The starting design was a 75-residue helical minibinder that rested mainly by its fourth helix on the strands and loops of a DUF4828 domain-containing protein from Latilactobacillus. All structures and outcomes here were computed rather than measured, and real binding may differ.

Target sequence: MRIFEFKKPRELFDQTIHQYQQKARSTQASKTATFYAGHWTFDDEKTHKRHTLEITPNLLIQIDHKPLTGKVILLSETELIFLDHFGYQLKITCENHQPVSIYDEAEDTEYPIK

Starting binder sequence: NPVRFTEAEAREFLELIRGELPPEDFERLAGAVLADPENLEEVLRDFLSQDLPEAFHVMRGYAAKLKRVRARRAQ

On binder helix 4, Phe56 lay against target Phe42, His51 and Ile63, while His57 hydrogen-bonded to the target backbone at Ile63 and Lys66. Binder Arg60 formed salt bridges with target Asp84 and Asp104, and binder Ala63 and Ala64 met target Tyr88. From helix 3, binder Arg45 paired with target Glu107.

Candidate 1 combined p.Glu54Lys and p.Ala63Arg in helix 4, and predicted binding was stronger. Binder Arg63 kept the alanine's contacts with target Tyr88 and added a salt bridge to target Glu107, whereas Lys54 found no steady partner. Binder Arg45 lost its own bridge to that glutamate, but helix 1 gained contacts with target Lys66, His85 and Phe86. Neither substitution could be credited alone, and both entered the running best.

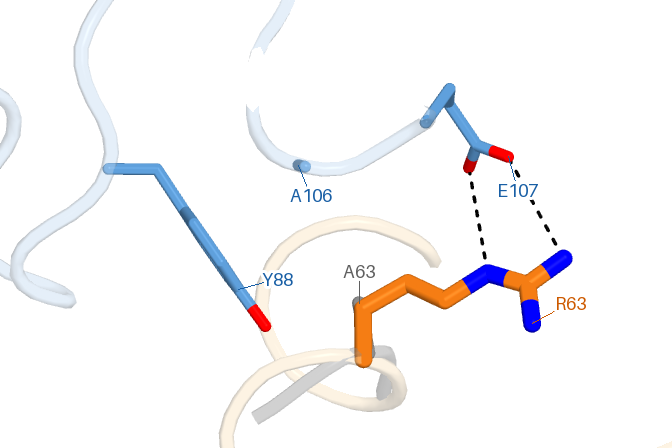
The p.Ala63Arg site, with the old side chain in gray, the new one in orange, and target Tyr88, Ala106 and Glu107 in blue. The close-ups each come from a single predicted structure, whose polar contacts are dashed; some don't hold up in repeat predictions, and the text doesn't count them.

Candidate 2, with p.Arg28Glu in helix 2 and p.Arg63Lys, brought a predicted loss and was set aside. Binder Lys63 still touched target Tyr88 and Glu107 but lacked the salt bridge, so conserving the charge did not conserve the interaction. Binder position 28 had no stable contact in either form, although its charge reversal may have acted indirectly.

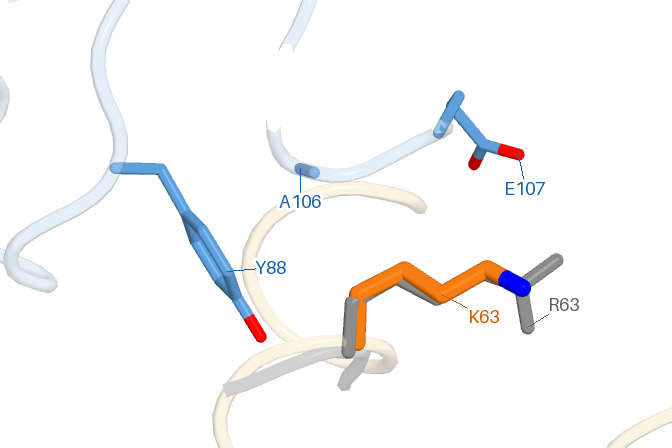
The p.Arg63Lys site beside target Tyr88, Ala106 and Glu107.

In candidate 3, p.Pro53Tyr and p.Phe56Tyr sharply decreased predicted affinity. The binder's loop residue Pro53 had rested on target Asp64, and its Phe56 on target His51 and Ile63, but the variant could not be placed reliably. Burying a new hydroxyl or losing the proline's rigidity could each have been costly.

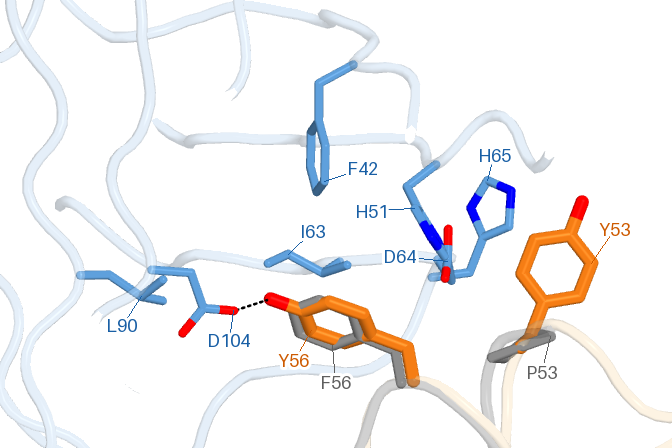
The p.Pro53Tyr and p.Phe56Tyr sites with target Phe42, His51, Ile63 and Asp64.

Candidate 4 carried p.Phe56Trp and p.His57Phe, and its predicted binding was much weaker. No dependable arrangement of the complex emerged. Phenylalanine lacks the ring nitrogens that let binder His57 hydrogen-bond to the target backbone, and tryptophan may have been too large for the site beside target His51.

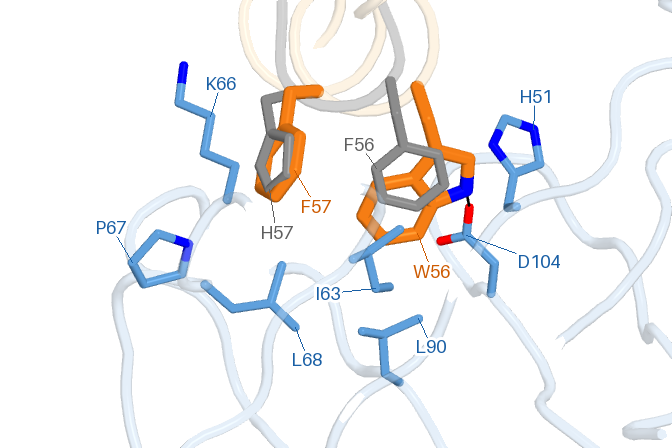
The p.Phe56Trp and p.His57Phe sites with target His51, Ile63, Lys66 and Leu68.

Candidate 5 paired p.Leu52Phe, in the loop before helix 4, with p.Arg60Ala, for a large predicted loss. Binder Leu52 had touched target Lys49, His51 and Asp64, and binder Arg60 had bridged target Asp84 and Asp104. The variant's placement was uncertain, but alanine could supply neither the reach nor the charge for those bridges.

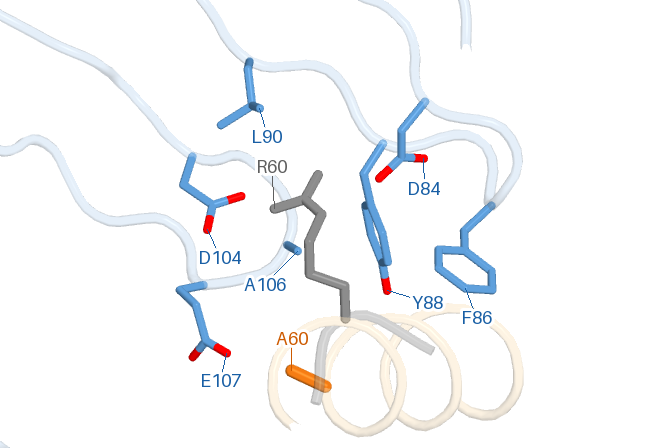
The p.Arg60Ala site, laid onto the earlier design's pose, with target Asp84, Leu90 and Asp104.

Candidate 6 changed the same positions by p.Leu52Lys and p.Arg60Leu, and predicted affinity fell steeply, again without a trustworthy model of the complex. Leucine offered more hydrophobic surface than alanine but nothing to pair with the target's aspartates. This suggested a need for charge at binder position 60, although both candidates had also given up Leu52.

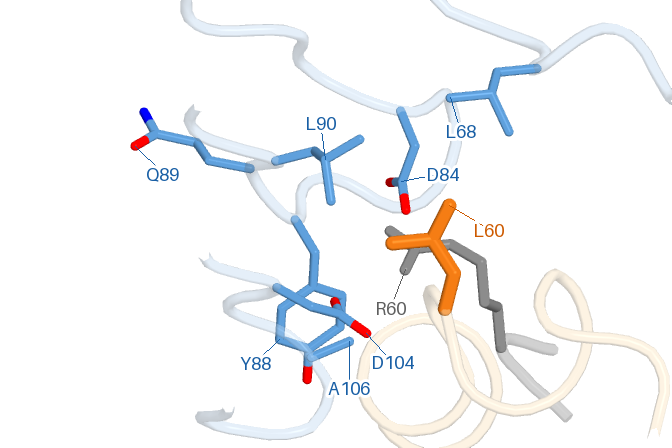
The p.Arg60Leu site among target Asp84, Tyr88, Leu90 and Asp104.

Candidate 7, still built on candidate 1, introduced p.Arg63Ala and p.Lys65Tyr, and predicted binding became much stronger. Binder Ala63 gave up the salt bridge and the contacts with target Tyr88, sitting against target Ala106 and Glu107. Binder Phe56 regained target Phe42, binder Arg60 hydrogen-bonded to the backbone of target Gln89, and binder Lys67 met target Tyr88, though binder His57 and Arg60 shed some other contacts.

The smaller side chain may have let helix 4 settle differently. Binder Tyr65 had no lasting contact with the target, so any contribution from it remained unexplained. Both substitutions were carried forward.

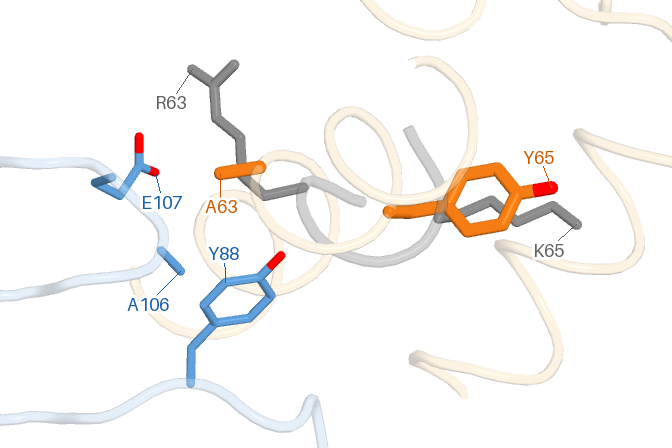
The p.Arg63Ala and p.Lys65Tyr sites with target Tyr88, Ala106 and Glu107.

Candidate 8 placed p.Leu16Tyr in helix 1 and p.Leu21Phe in the following loop, giving a large predicted loss. Binder Leu16 had packed against target Phe86, which the tyrosine only grazed, and binder Glu20 lost its contact with that ring too. Leucine seemed the better fit, although Phe21, without any target partner, might have disturbed the binder's own packing.

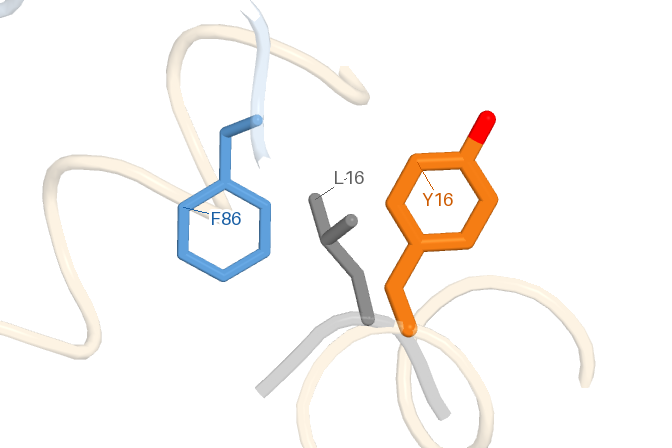
The p.Leu16Tyr site beside target Phe86.

With p.Gly61Ala and p.Ala63Lys, candidate 9 had much weaker predicted binding and no clear position on the target. Binder Gly61 had just brushed target Phe86, and binder Ala63 had lain against target Ala106 and Glu107. Enlarging both may have held helix 4 away from the surface.

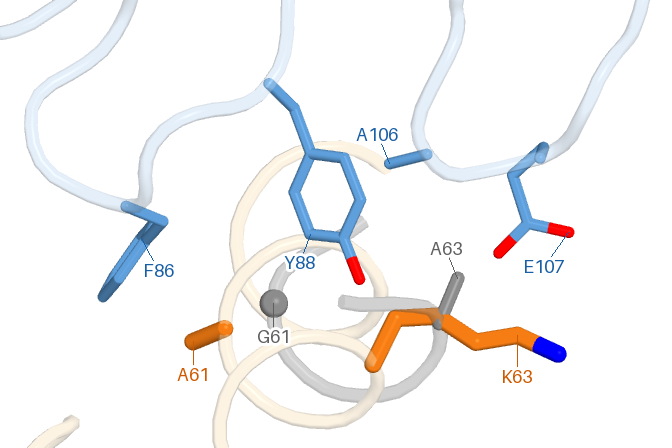
The p.Gly61Ala and p.Ala63Lys sites with target Phe86, Tyr88, Ala106 and Glu107.

Candidate 10 combined p.Phe56Met with p.Gly61Tyr, and predicted affinity decreased greatly. The new contacts could not be established. Flexible methionine may have replaced the flat ring poorly against target Phe42, His51 and Ile63, while tyrosine may have crowded target Phe86.

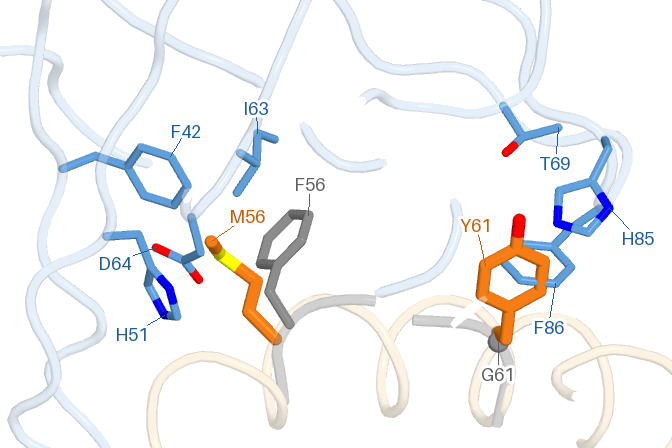
The p.Phe56Met and p.Gly61Tyr sites, laid onto the earlier design's pose, with target Phe42, His51, Ile63 and Phe86.

For candidate 11, p.Phe56Gln and p.Arg60Pro produced a large predicted loss and left the binding geometry unresolved. Glutamine put a polar amide where an aromatic ring had packed. Proline removed the charge facing the target's aspartates and, lacking a backbone amide hydrogen, probably also distorted helix 4.

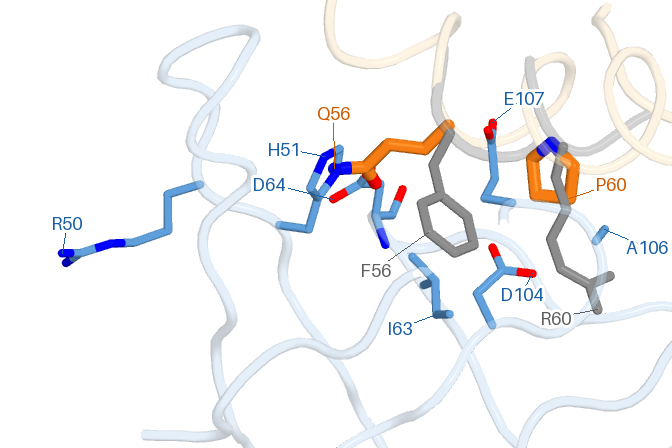
The p.Phe56Gln and p.Arg60Pro sites, laid onto the earlier design's pose, with target His51, Ile63 and Asp104.

Candidate 12 carried p.Ala63Arg and p.Ala64Gly, and predicted binding was far weaker. Binder Arg63 recovered the salt bridge to target Glu107, but binder Gly64 lacked the methyl group that had touched target Phe86 and Tyr88. Binder Lys67 also lost a hydrogen bond to the backbone of target Glu105 and a salt bridge to target Asp108, and glycine may have loosened the helix. Arg63 had now accompanied both a predicted gain and a predicted loss, so its salt bridge alone was a poor guide.

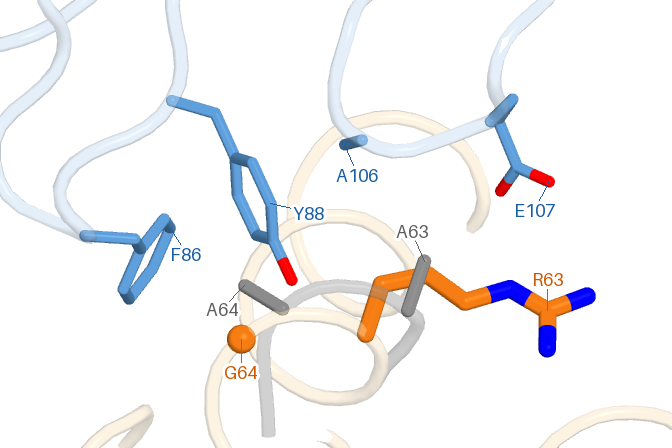
The p.Ala63Arg and p.Ala64Gly sites with target Phe86, Tyr88, Ala106 and Glu107.

In candidate 13, p.Phe56Ile and p.Arg60Met lowered predicted affinity sharply, and the binder could not be located with confidence. Methionine approached arginine's length without its charge, and isoleucine kept phenylalanine's hydrophobicity without its shape. Such partial resemblance was apparently insufficient at one or both positions.

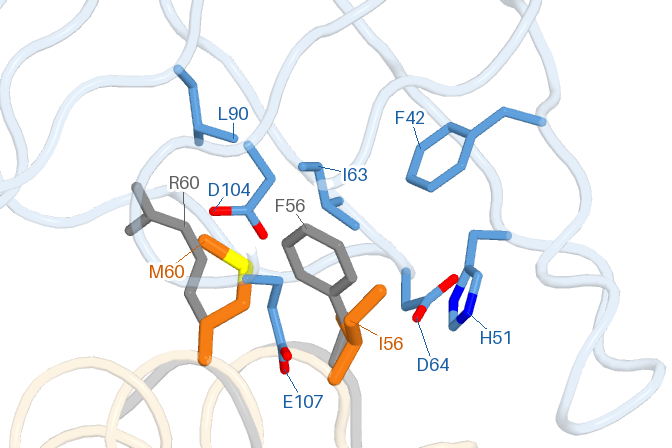
The p.Phe56Ile and p.Arg60Met sites, laid onto the earlier design's pose, with target Phe42, His51, Leu90 and Asp104.

Candidate 14 joined p.Lys54Glu to p.Ala64Tyr, and predicted binding was weaker. Binder Glu54 touched target Lys66 as the lysine had, and binder Tyr64 still lay on target Phe86 and Tyr88. However, binder Ile17 and Glu20 lost contact with the first of those rings and binder Lys67 with the second, suggesting that the bulky tyrosine displaced its neighbors.

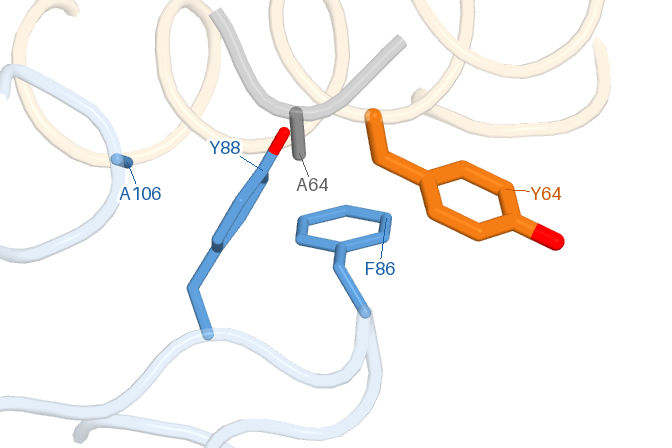
The p.Ala64Tyr site beside target Phe86, Tyr88 and Ala106.

Candidate 15 applied p.Lys54Glu and the helix 2 substitution p.Asp25Ala to candidate 7, and predicted affinity increased. Binder Glu54 stayed against target Lys66, and binder Glu20 gained a backbone hydrogen bond with that lysine. An acidic neighbor could suit the lysine's charge, though Glu54 formed no salt bridge. Binder Ala25 had no steady target contact but may have stabilized its helix. The pair entered the running best, and the result pointed to Tyr64 as the likelier liability in candidate 14.

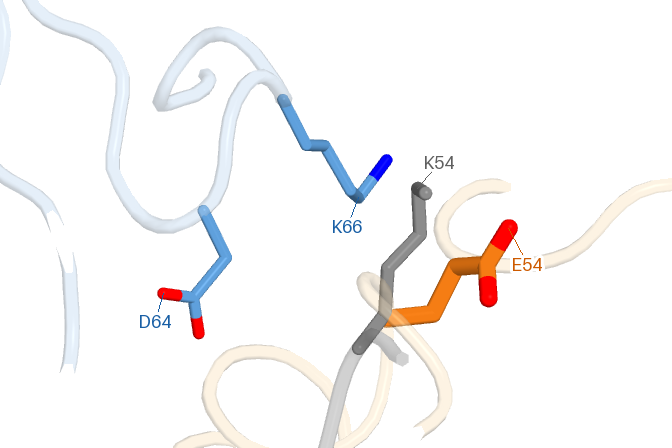
The p.Lys54Glu site with target Asp64 and Lys66.

Candidate 16 introduced p.Phe56Tyr and p.Arg60Tyr, and the predicted loss was large, with no convincing bound arrangement. A neutral tyrosine could not reproduce the salt bridges from binder Arg60 to target Asp84 and Asp104. The other tyrosine may have brought an unsatisfied hydroxyl near target Phe42 and Ile63.

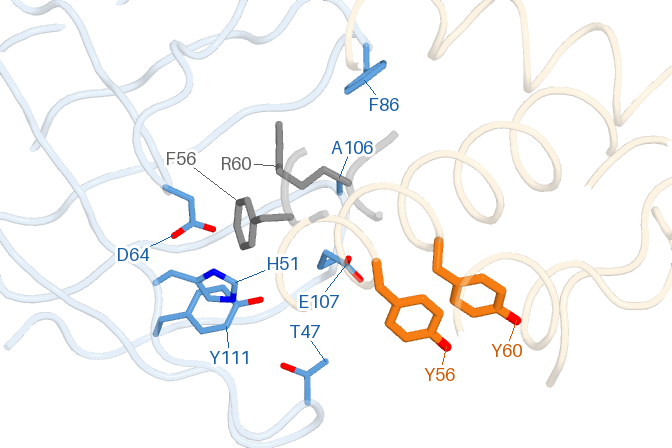
The p.Phe56Tyr and p.Arg60Tyr sites, laid onto the earlier design's pose, with target His51, Asp64, Phe86 and Glu107.

Candidate 17 put p.Glu20Trp in helix 1 and p.Ser49Trp in helix 3, making predicted binding much weaker. Binder Trp20 still touched target Phe86 but surrendered the glutamate's salt bridge to target Lys66 and its hydrogen bonds with target Lys66 and His85. New contacts, including binder Trp49 against target Thr47 and a salt bridge from binder Glu54 to target Lys66, apparently did not compensate.

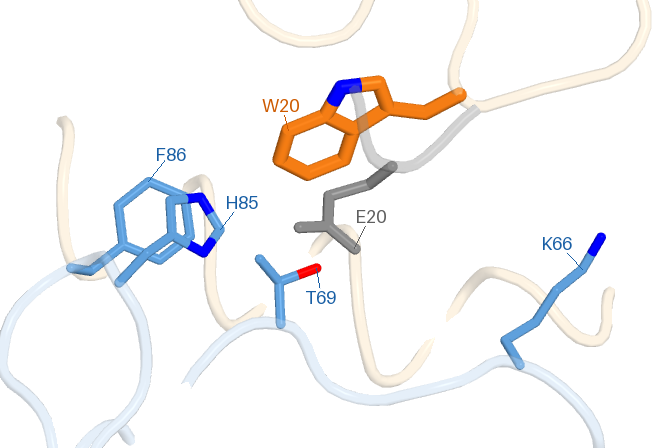
The p.Glu20Trp site with target Lys66, Thr69, His85 and Phe86.

Candidate 15 was the best design overall, with a confidently modelled interface and much stronger predicted binding than the start. Because binder positions 54 and 63 had returned to their original residues, it differed only by p.Asp25Ala and p.Lys65Tyr. Neither side chain steadily touched the target, so their combined benefit was presumably indirect.

Final binder sequence: NPVRFTEAEAREFLELIRGELPPEAFERLAGAVLADPENLEEVLRDFLSQDLPEAFHVMRGYAAYLKRVRARRAQ

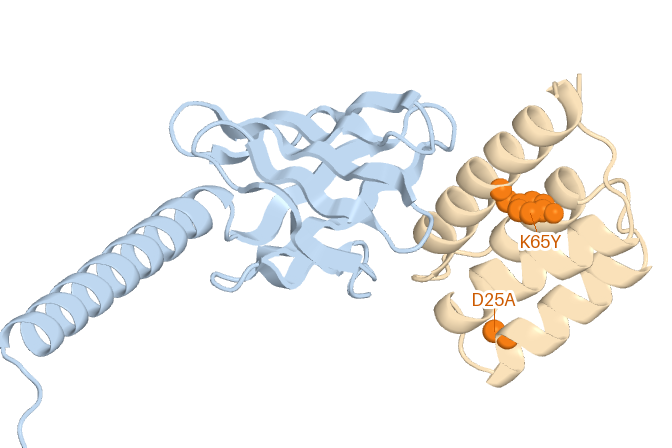
The final complex, with the target in pale blue, the binder in pale orange, and side chains that differ from the start as orange spheres.

Against this target, the predictions favored an interface carried by binder helix 4. Its Phe56 fitted against target Phe42, His51 and Ile63, its His57 offered a hydrogen bond to the target backbone, and its Arg60 paired with target Asp84 and Asp104. Every candidate that altered one of these three suffered a large predicted loss, although each carried two substitutions. Further along, the predictions favored small binder residues, Gly61, Ala63 and Ala64, followed by a positive Lys67 facing target Asp108. In helix 1 they favored aliphatic Leu16 and Ile17 against target Phe86, and acidic Glu20 beside target Lys66 and His85. They argued against reshaping the ring at binder position 56, removing the charge at 60, enlarging 61, replacing the methyl group at 64, or trading the polar contacts at 20 for bulk.